Substitutions in a minibinder against an accessory gland protein

The target is an accessory gland protein from Pancrustacea.

Target sequence: MIKTASPSDDLPIGTDKQGNIVLKIQAKPGAKVNGITGMDSEGVGVQISAPPVEGEANSELVKYIASVLGLRKSDVSLDRGSRSRQKTLVVTGSCITKEDVLNKLKMEIDRN

Starting binder sequence: QNYSIDDELWMRDLITAAKKYYKEVQKALKNSKSKKKRKKYRKALRKTRKGLKKAYKFLKKIIKGLRKQERRLRRYARKHGISVAEAALQQ

In silico complex, binder last:
Amino acid sequence: MIKTASPSDDLPIGTDKQGNIVLKIQAKPGAKVNGITGMDSEGVGVQISAPPVEGEANSELVKYIASVLGLRKSDVSLDRGSRSRQKTLVVTGSCITKEDVLNKLKMEIDRN
Amino acid sequence: QNYSIDDELWMRDLITAAKKYYKEVQKALKNSKSKKKRKKYRKALRKTRKGLKKAYKFLKKIIKGLRKQERRLRRYARKHGISVAEAALQQ
């Protein structure tokens, strides 16, 4: 069981006004394999395996995170930071909880 | 149009990765005998070159914007008799 590393108010996981889960991401393109490299107050570190062009990297990020969370790609969207290391993903239309998201992210970190 | 260091770092990361990818695809093209694969590789090189041109243009725009933002911040600090760090907190 992955132990919670920090208080929930310090985690890169929040909610928006509509109740959707919001993820702060620190993204790095050009990796050989997709992976979650860590998690801290600045964001979830994600390395992305895609041709290193902006649209393809962002699309792969959304697809990868949806897969990690066990969600459809349509359940996850890029809200902010299409041209930034600091990106915001929004999870909509799902019964997944912040606790479920945190656990799934921690499990993915352990697999890497 | 406010830019951050994270915008600059993202574009630099993409450029670095794209240059490496370009070289890898060039090598694959040279070593491939398949007409189908060679066509695929040439398309990938063209797409990557176009992406690099766009990334360099945008990086220049970010750097110019960051310098402009810094000049504005320094002017504000001078006008109000405060440090640049203090001015940044007020913005």
């Amino acid at each position: 069981m992955i132990k919670t590393a920090s208080p929930s108010d310090d985690l890169p996981i929040g909610t928006d006004k509509q109740g959707n889960i919001v993820l702060k991401i620190q993204a790095k393109p050009g990796a050989k394999v997709n992976g979650i490299t860590g998690m801290d107050s600045e964001g979830v570190g994600v390395q992305i395996s895609a041709p290193p062009v902006e649209g393809e990297a962002n699309s792969e990020l959304v697809k990868y995170i949806a897969s990690v969370l066990g969600l459809r790609k349509s359940d996850v969207s890029l809200d902010r930071g299409s041209r930034s290391r600091q990106k915001t993903l929004v999870v909509t239309g799902s019964c997944i909880t912040k606790e479920d998201v945190l656990n799934k992210l921690k499990m993915e970190i352990d697999r890497n | 149009q406010n830019y951050s260091i994270d915008d600059e770092l993202w574009m630099r990361d993409l450029i670095t990765a794209a240059k490496k990818y370009y070289k890898e695809v060039q090598k694959a093209l040279k070593n491939s005998k398949s007409k189908k694969k060679r066509k695929k590789y040439r398309k990938a090189l063209r797409k990557t070159r176009k992406g690099l041109k766009k990334a360099y243009k945008f990086l220049k725009k970010i750097i110019k914007g960051l310098r402009k933002q810094e000049r504005r911040l320094r002017r504000y600090a001078r006008k109000h008799g405060i440090s640049v760090a203090e001015a940044a907190l007020q913005q």

Every structure and effect described here comes from a computer prediction of the interface, and none has been measured.

The first mutant changes glycine 51 to tyrosine in the binder's second helix, and computed binding goes down. Gly51 only grazes the target's Val53, whereas the tyrosine lies against Pro52, Val53 and Glu54. Meanwhile, binder Ala17 loses contact with target Pro52, suggesting that the ring makes room for itself at the first helix's expense.

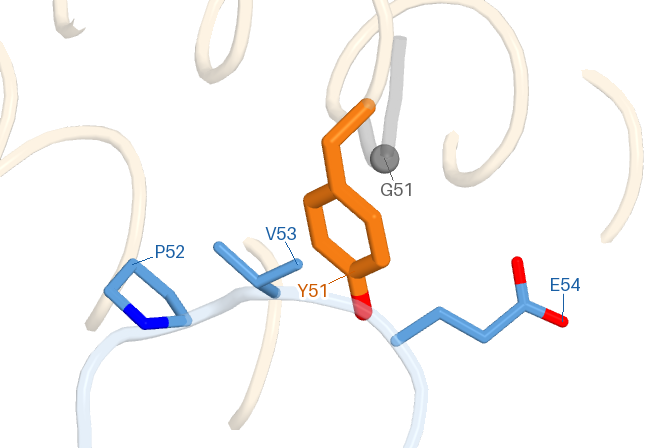
Glycine 51 to tyrosine, with the old residue in gray, the new in orange, and target Pro52, Val53 and Glu54 in blue. Here and below, any dashes link polar atoms that lie close in one sampled model; the text goes by what most predictions agree on, which may be fewer bonds.

Changing tyrosine 21 to lysine, in the first helix, also lowers computed binding. Tyr21 rests on the target's Pro52, and with lysine the model cannot place the binder reliably. Aromatic rings stack well on proline, and a flexible, charged chain is probably a poor replacement.

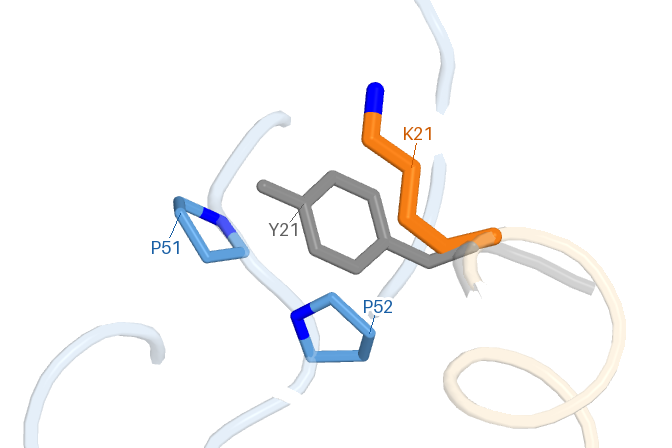
Tyrosine 21 to lysine, with target Pro51 and Pro52.

The substitution of aspartate 7 to glutamate, in the first helix, is computed to be favorable. Asp7 scarcely reaches the target's Arg83 and Ser84, while Glu7 settles against Ser84. The charge is unchanged, so the benefit plausibly comes from the reach of an extra methylene group. Glu7 enters the parent sequence, the best design so far, on which each new mutant is built and against which it is judged.

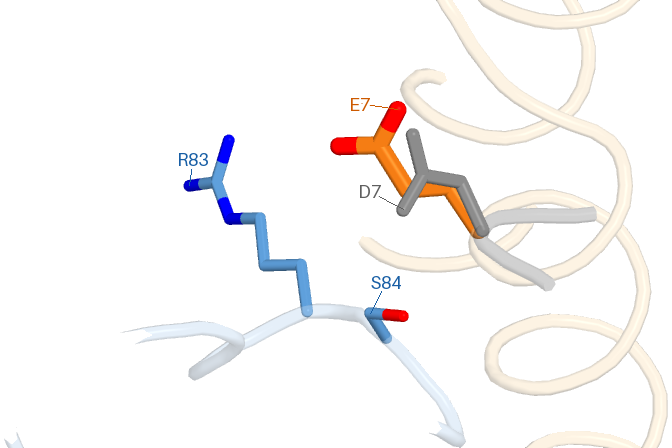
Aspartate 7 to glutamate, beside target Arg83 and Ser84.

Next door, changing aspartate 6 to glutamine raises computed binding. Both residues form a backbone-to-backbone hydrogen bond with target Arg85 and lie against Gln86, and the aspartate also has a hydrogen bond to Gln86 that the glutamine lacks. These contacts do not explain the gain. Gln6 joins Glu7 in the parent sequence.

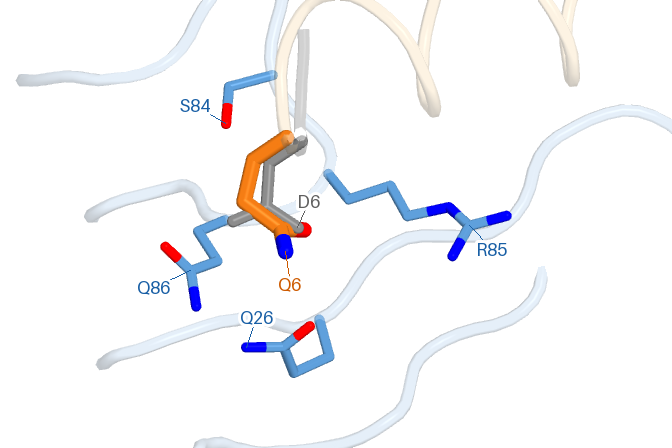
Aspartate 6 to glutamine, with target Gln26, Ser84, Arg85 and Gln86.

Glycine 51 to tyrosine is tried again in this updated parent, and the mutant is less likely to bind, by the model. This time the ring contacts only Val53 of the target, and binder Trp10 loses its contact with target Lys28. Added bulk on the second helix again appears to disturb the seating of the first.

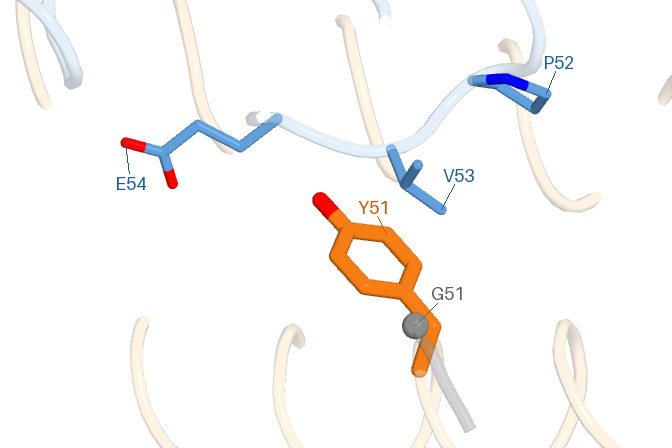
Glycine 51 to tyrosine in the updated parent, near target Pro52, Val53 and Glu54.

With leucine 14 to tyrosine, in the first helix, computed binding falls. Leu14 spans the target's Pro29 and Pro52. The tyrosine touches Pro52 and Val53 and hydrogen bonds to the Pro52 backbone, but it gives up Pro29, and binder Ala17 comes away from Pro52. The new hydrogen bond apparently does not repay the lost nonpolar packing.

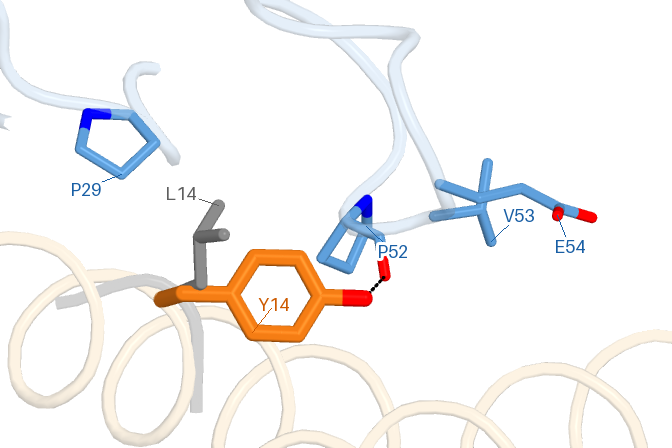
Leucine 14 to tyrosine, among target Pro29, Pro52, Val53 and Glu54.

Changing glutamate 70 to arginine, in the second helix, leaves computed binding about the same. Neither residue keeps a stable contact with the target, which may be why reversing the charge matters so little. A salt bridge appears elsewhere, between binder Glu24 and target Lys32, without evident benefit. The parent keeps Glu70.

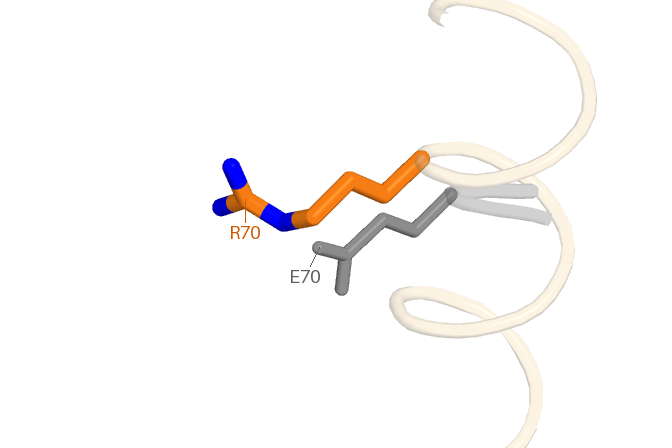
Glutamate 70 to arginine, with no target residue near enough to draw.

Phenylalanine 58 to lysine, also in the second helix, is computed to be unfavorable. The phenyl ring lies against target Arg83, whereas the lysine finds no lasting partner, and binder Trp10 loses touch with target Lys28. An aromatic face can attract an arginine side chain, while a second positive charge would be expected to repel it.

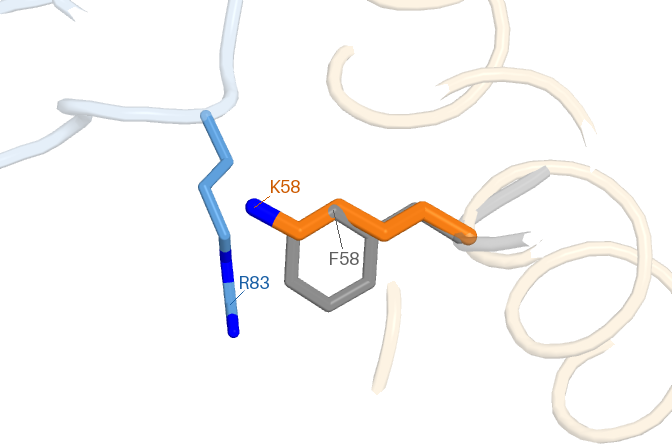
Phenylalanine 58 to lysine, beside target Arg83.

Computed binding goes down when the substitution is glycine 51 to isoleucine. The branched side chain makes fuller contact with target Val53, but binder Ala17 separates from target Pro52. Since both aromatic and aliphatic replacements cost the first helix a contact, the likely problem here is size.

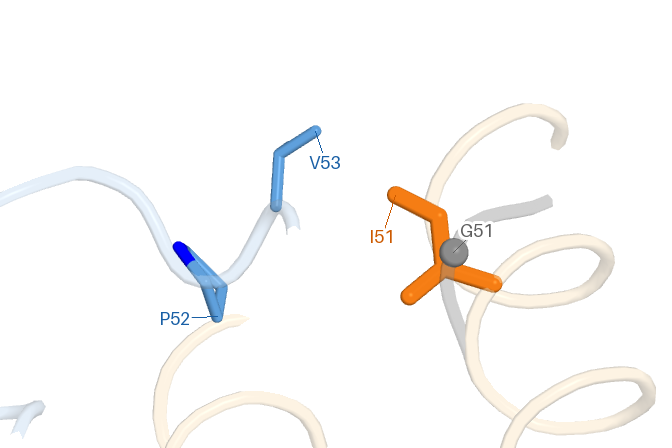
Glycine 51 to isoleucine, near target Pro52 and Val53.

Changing tryptophan 10 to threonine, in the first helix, makes the design far less likely to bind, by the model. Trp10 nestles among the target's Ala27, Lys28, Pro29, Ala57, Arg83, Ser84, Arg85 and Lys87. The threonine mutant has no dependable predicted arrangement on the target. The broad indole ring probably anchors the interface, filling a space that a small polar side chain cannot.

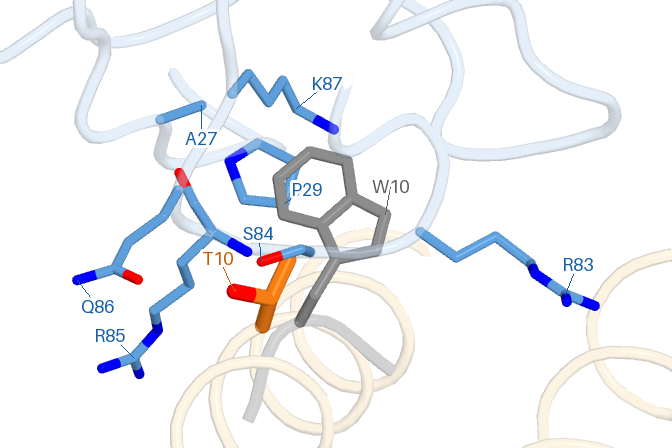
Tryptophan 10 to threonine, overlaid on the parent's pose, with target Ala27, Pro29 and Arg83 through Lys87.

Glutamate 7 to proline sends computed binding sharply down. In the current parent, Glu7 lies against both Arg83 and Ser84 of the target, while proline only brushes Arg83. Binder Gln6 also loses its backbone hydrogen bond to target Arg85, and binder Trp10 its contact with target Lys28. Proline restricts the backbone and lacks an amide hydrogen, so it may distort this part of the helix.

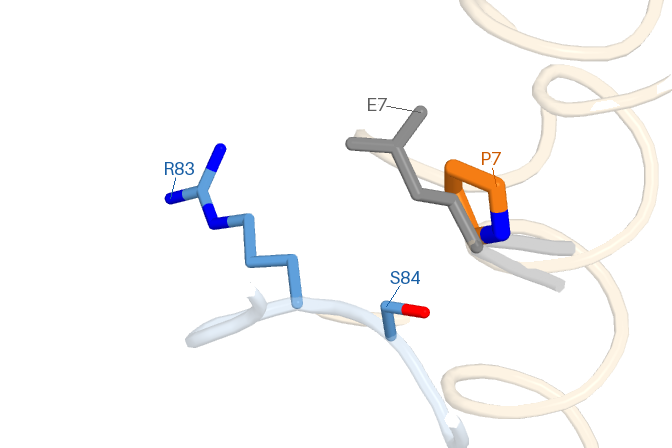
Glutamate 7 to proline, beside target Arg83 and Ser84.

The substitution of aspartate 13 to asparagine, in the first helix, is computed to be strongly unfavorable. Asp13 touches target Pro29 and forms a salt bridge with Arg85. With asparagine, the binder's placement becomes uncertain. Because the two side chains are nearly the same size, the result points to the negative charge as important.

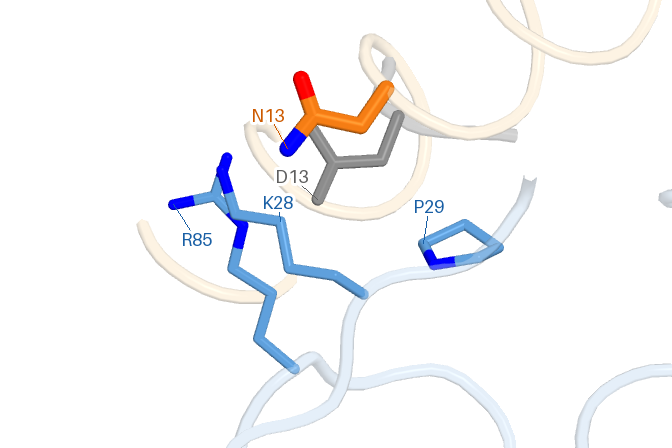
Aspartate 13 to asparagine, overlaid on the parent's pose, with target Lys28, Pro29 and Arg85.

Computed binding is essentially unchanged by leucine 14 to methionine. Methionine preserves the contacts with target Pro29 and Pro52 and extends to Val53 and Ala57. A nonpolar chain that spans both prolines seems sufficient, with little to gain from further reach. Leu14 stays in the parent sequence.

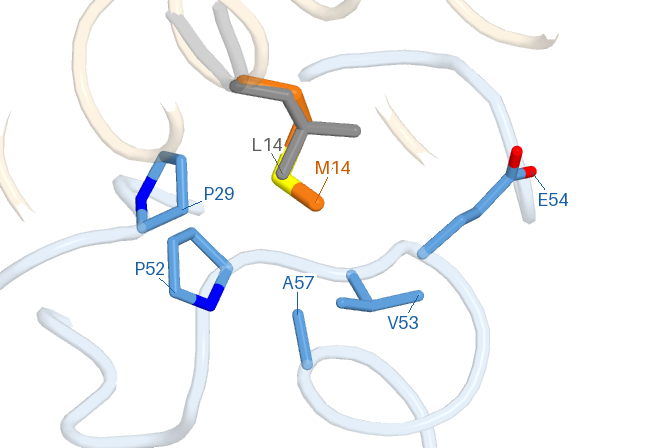
Leucine 14 to methionine, among target Pro29, Pro52, Val53, Glu54 and Ala57.

Changing aspartate 13 to glutamate causes a large drop in computed binding. The salt bridge to target Arg85 survives, but the contact with Pro29 does not. Binder Gln6 loses its hold on target Arg85 and Gln86, and binder Glu7 leaves target Ser84. Charge alone is evidently insufficient, and the longer side chain may push the start of the helix out of position.

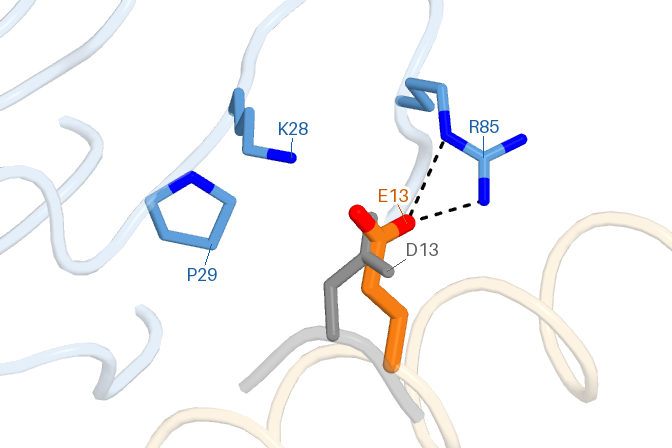
Aspartate 13 to glutamate, with target Lys28, Pro29 and Arg85.

The mutant carrying leucine 9 to tryptophan, in the first helix, is less likely to bind, by the model. Either side chain rests against target Arg85, so the larger ring gains no new partner. The contacts leave the decline unexplained.

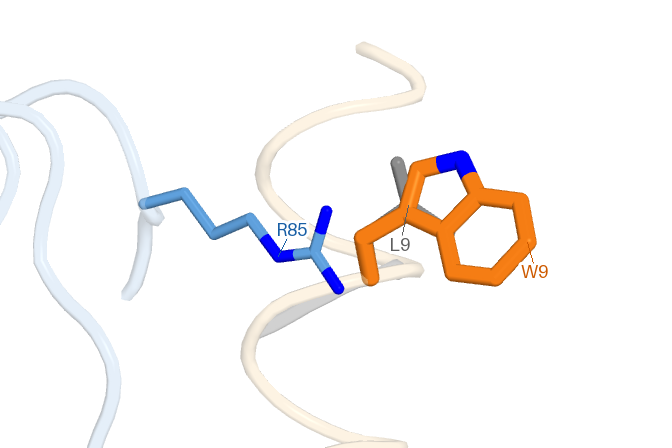
Leucine 9 to tryptophan, beside target Arg85.

With phenylalanine 58 to tryptophan, computed binding goes up. The new ring keeps the contact with target Arg83, and binder Met11, on the first helix, now meets that arginine too. The larger, more electron-rich indole plausibly offers a better surface for the positively charged side chain. Trp58 is carried forward with Gln6 and Glu7.

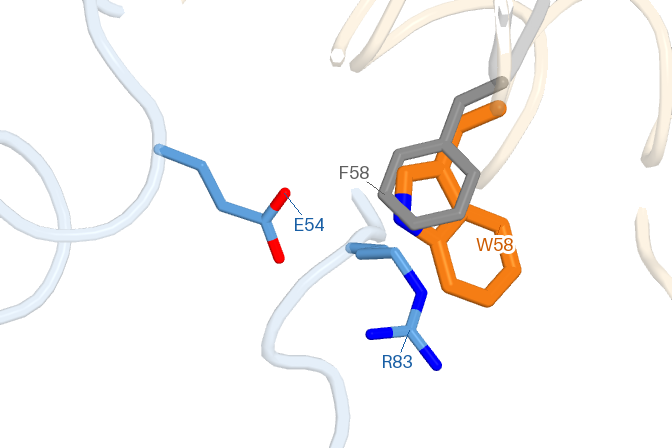
Phenylalanine 58 to tryptophan, with target Glu54 and Arg83.

Aspartate 13 to tyrosine is computed to be highly unfavorable. The ring still touches target Pro29 but forms no salt bridge with Arg85. Binder Gln6 loses its contacts with target Arg85 and Gln86, and binder Glu7 parts from target Arg83. Taken with asparagine and glutamate, this suggests that the position needs both a negative charge and a short side chain.

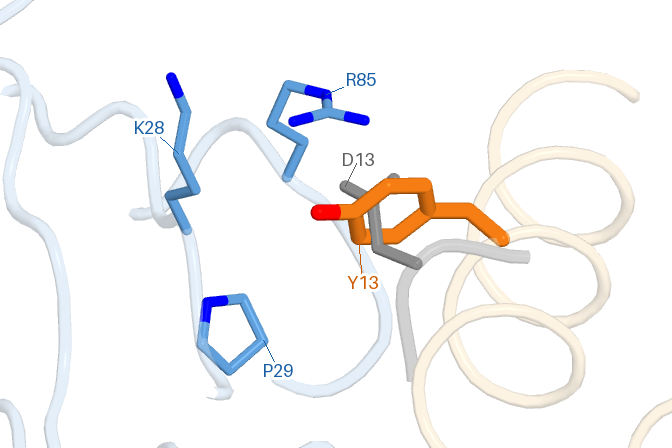
Aspartate 13 to tyrosine, with target Lys28, Pro29 and Arg85.

Changing leucine 14 to glutamine lowers computed binding. In this parent, Leu14 contacts target Pro29, Pro52 and Glu54, of which glutamine retains only Pro29. Binder Trp10 and Ala17 lose target Lys28 and Pro52, respectively, and the salt bridge from binder Lys47 to target Glu56 disappears. Glutamine is close in size to the tolerated methionine, so its polarity is the likely fault.

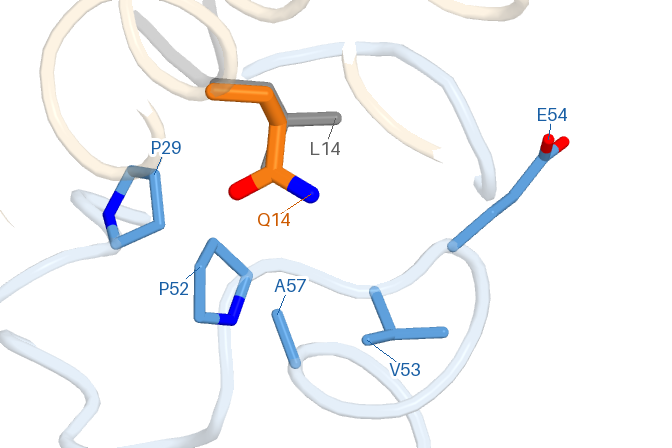
Leucine 14 to glutamine, among target Pro29, Pro52, Val53, Glu54 and Ala57.

The best design combines aspartate 6 to glutamine, aspartate 7 to glutamate and phenylalanine 58 to tryptophan. By the model, it is far more likely to bind than the starting design, and its interface is predicted with confidence.

Final binder sequence: QNYSIQEELWMRDLITAAKKYYKEVQKALKNSKSKKKRKKYRKALRKTRKGLKKAYKWLKKIIKGLRKQERRLRRYARKHGISVAEAALQQ

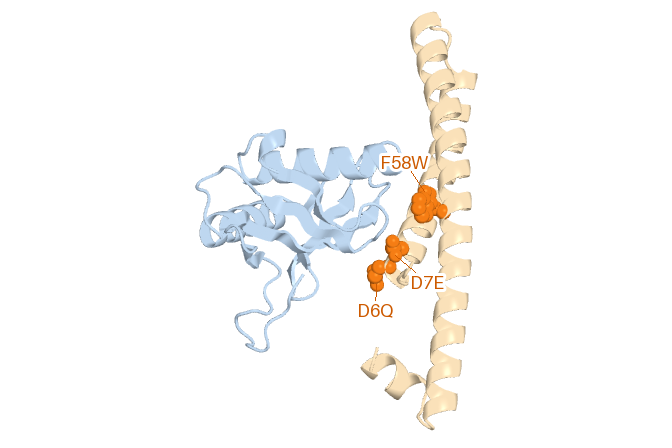
The final complex, with the target in pale blue, the binder in pale orange, and the substituted side chains Gln6, Glu7 and Trp58 as orange spheres.

Against this target, the predictions favor a binder whose first helix carries most of the interface. At its center are tryptophan at position 10, set between the target segments around Pro29 and Arg85, and aspartate at 13, paired with target Arg85. Binder position 14 suits leucine or methionine, spanning target Pro29 and Pro52, while binder Ala17, Ala18 and an aromatic Tyr21 cover Pro52 further. Near the start of the helix, glutamine at 6, glutamate at 7 and leucine at 9 are preferred along the target's Arg83 to Gln86 stretch. The second helix contributes a large aromatic ring at 58 against target Arg83, and Lys47 opposite target Glu56.

The predictions most strongly disfavor trading the binder's Trp10 for a small polar residue, altering the charge or length of Asp13, and placing proline at 7. They also weigh against lysine at 21 or 58, tyrosine or glutamine at 14, tryptophan at 9, and bulky replacements for Gly51, even where these make new contacts of their own.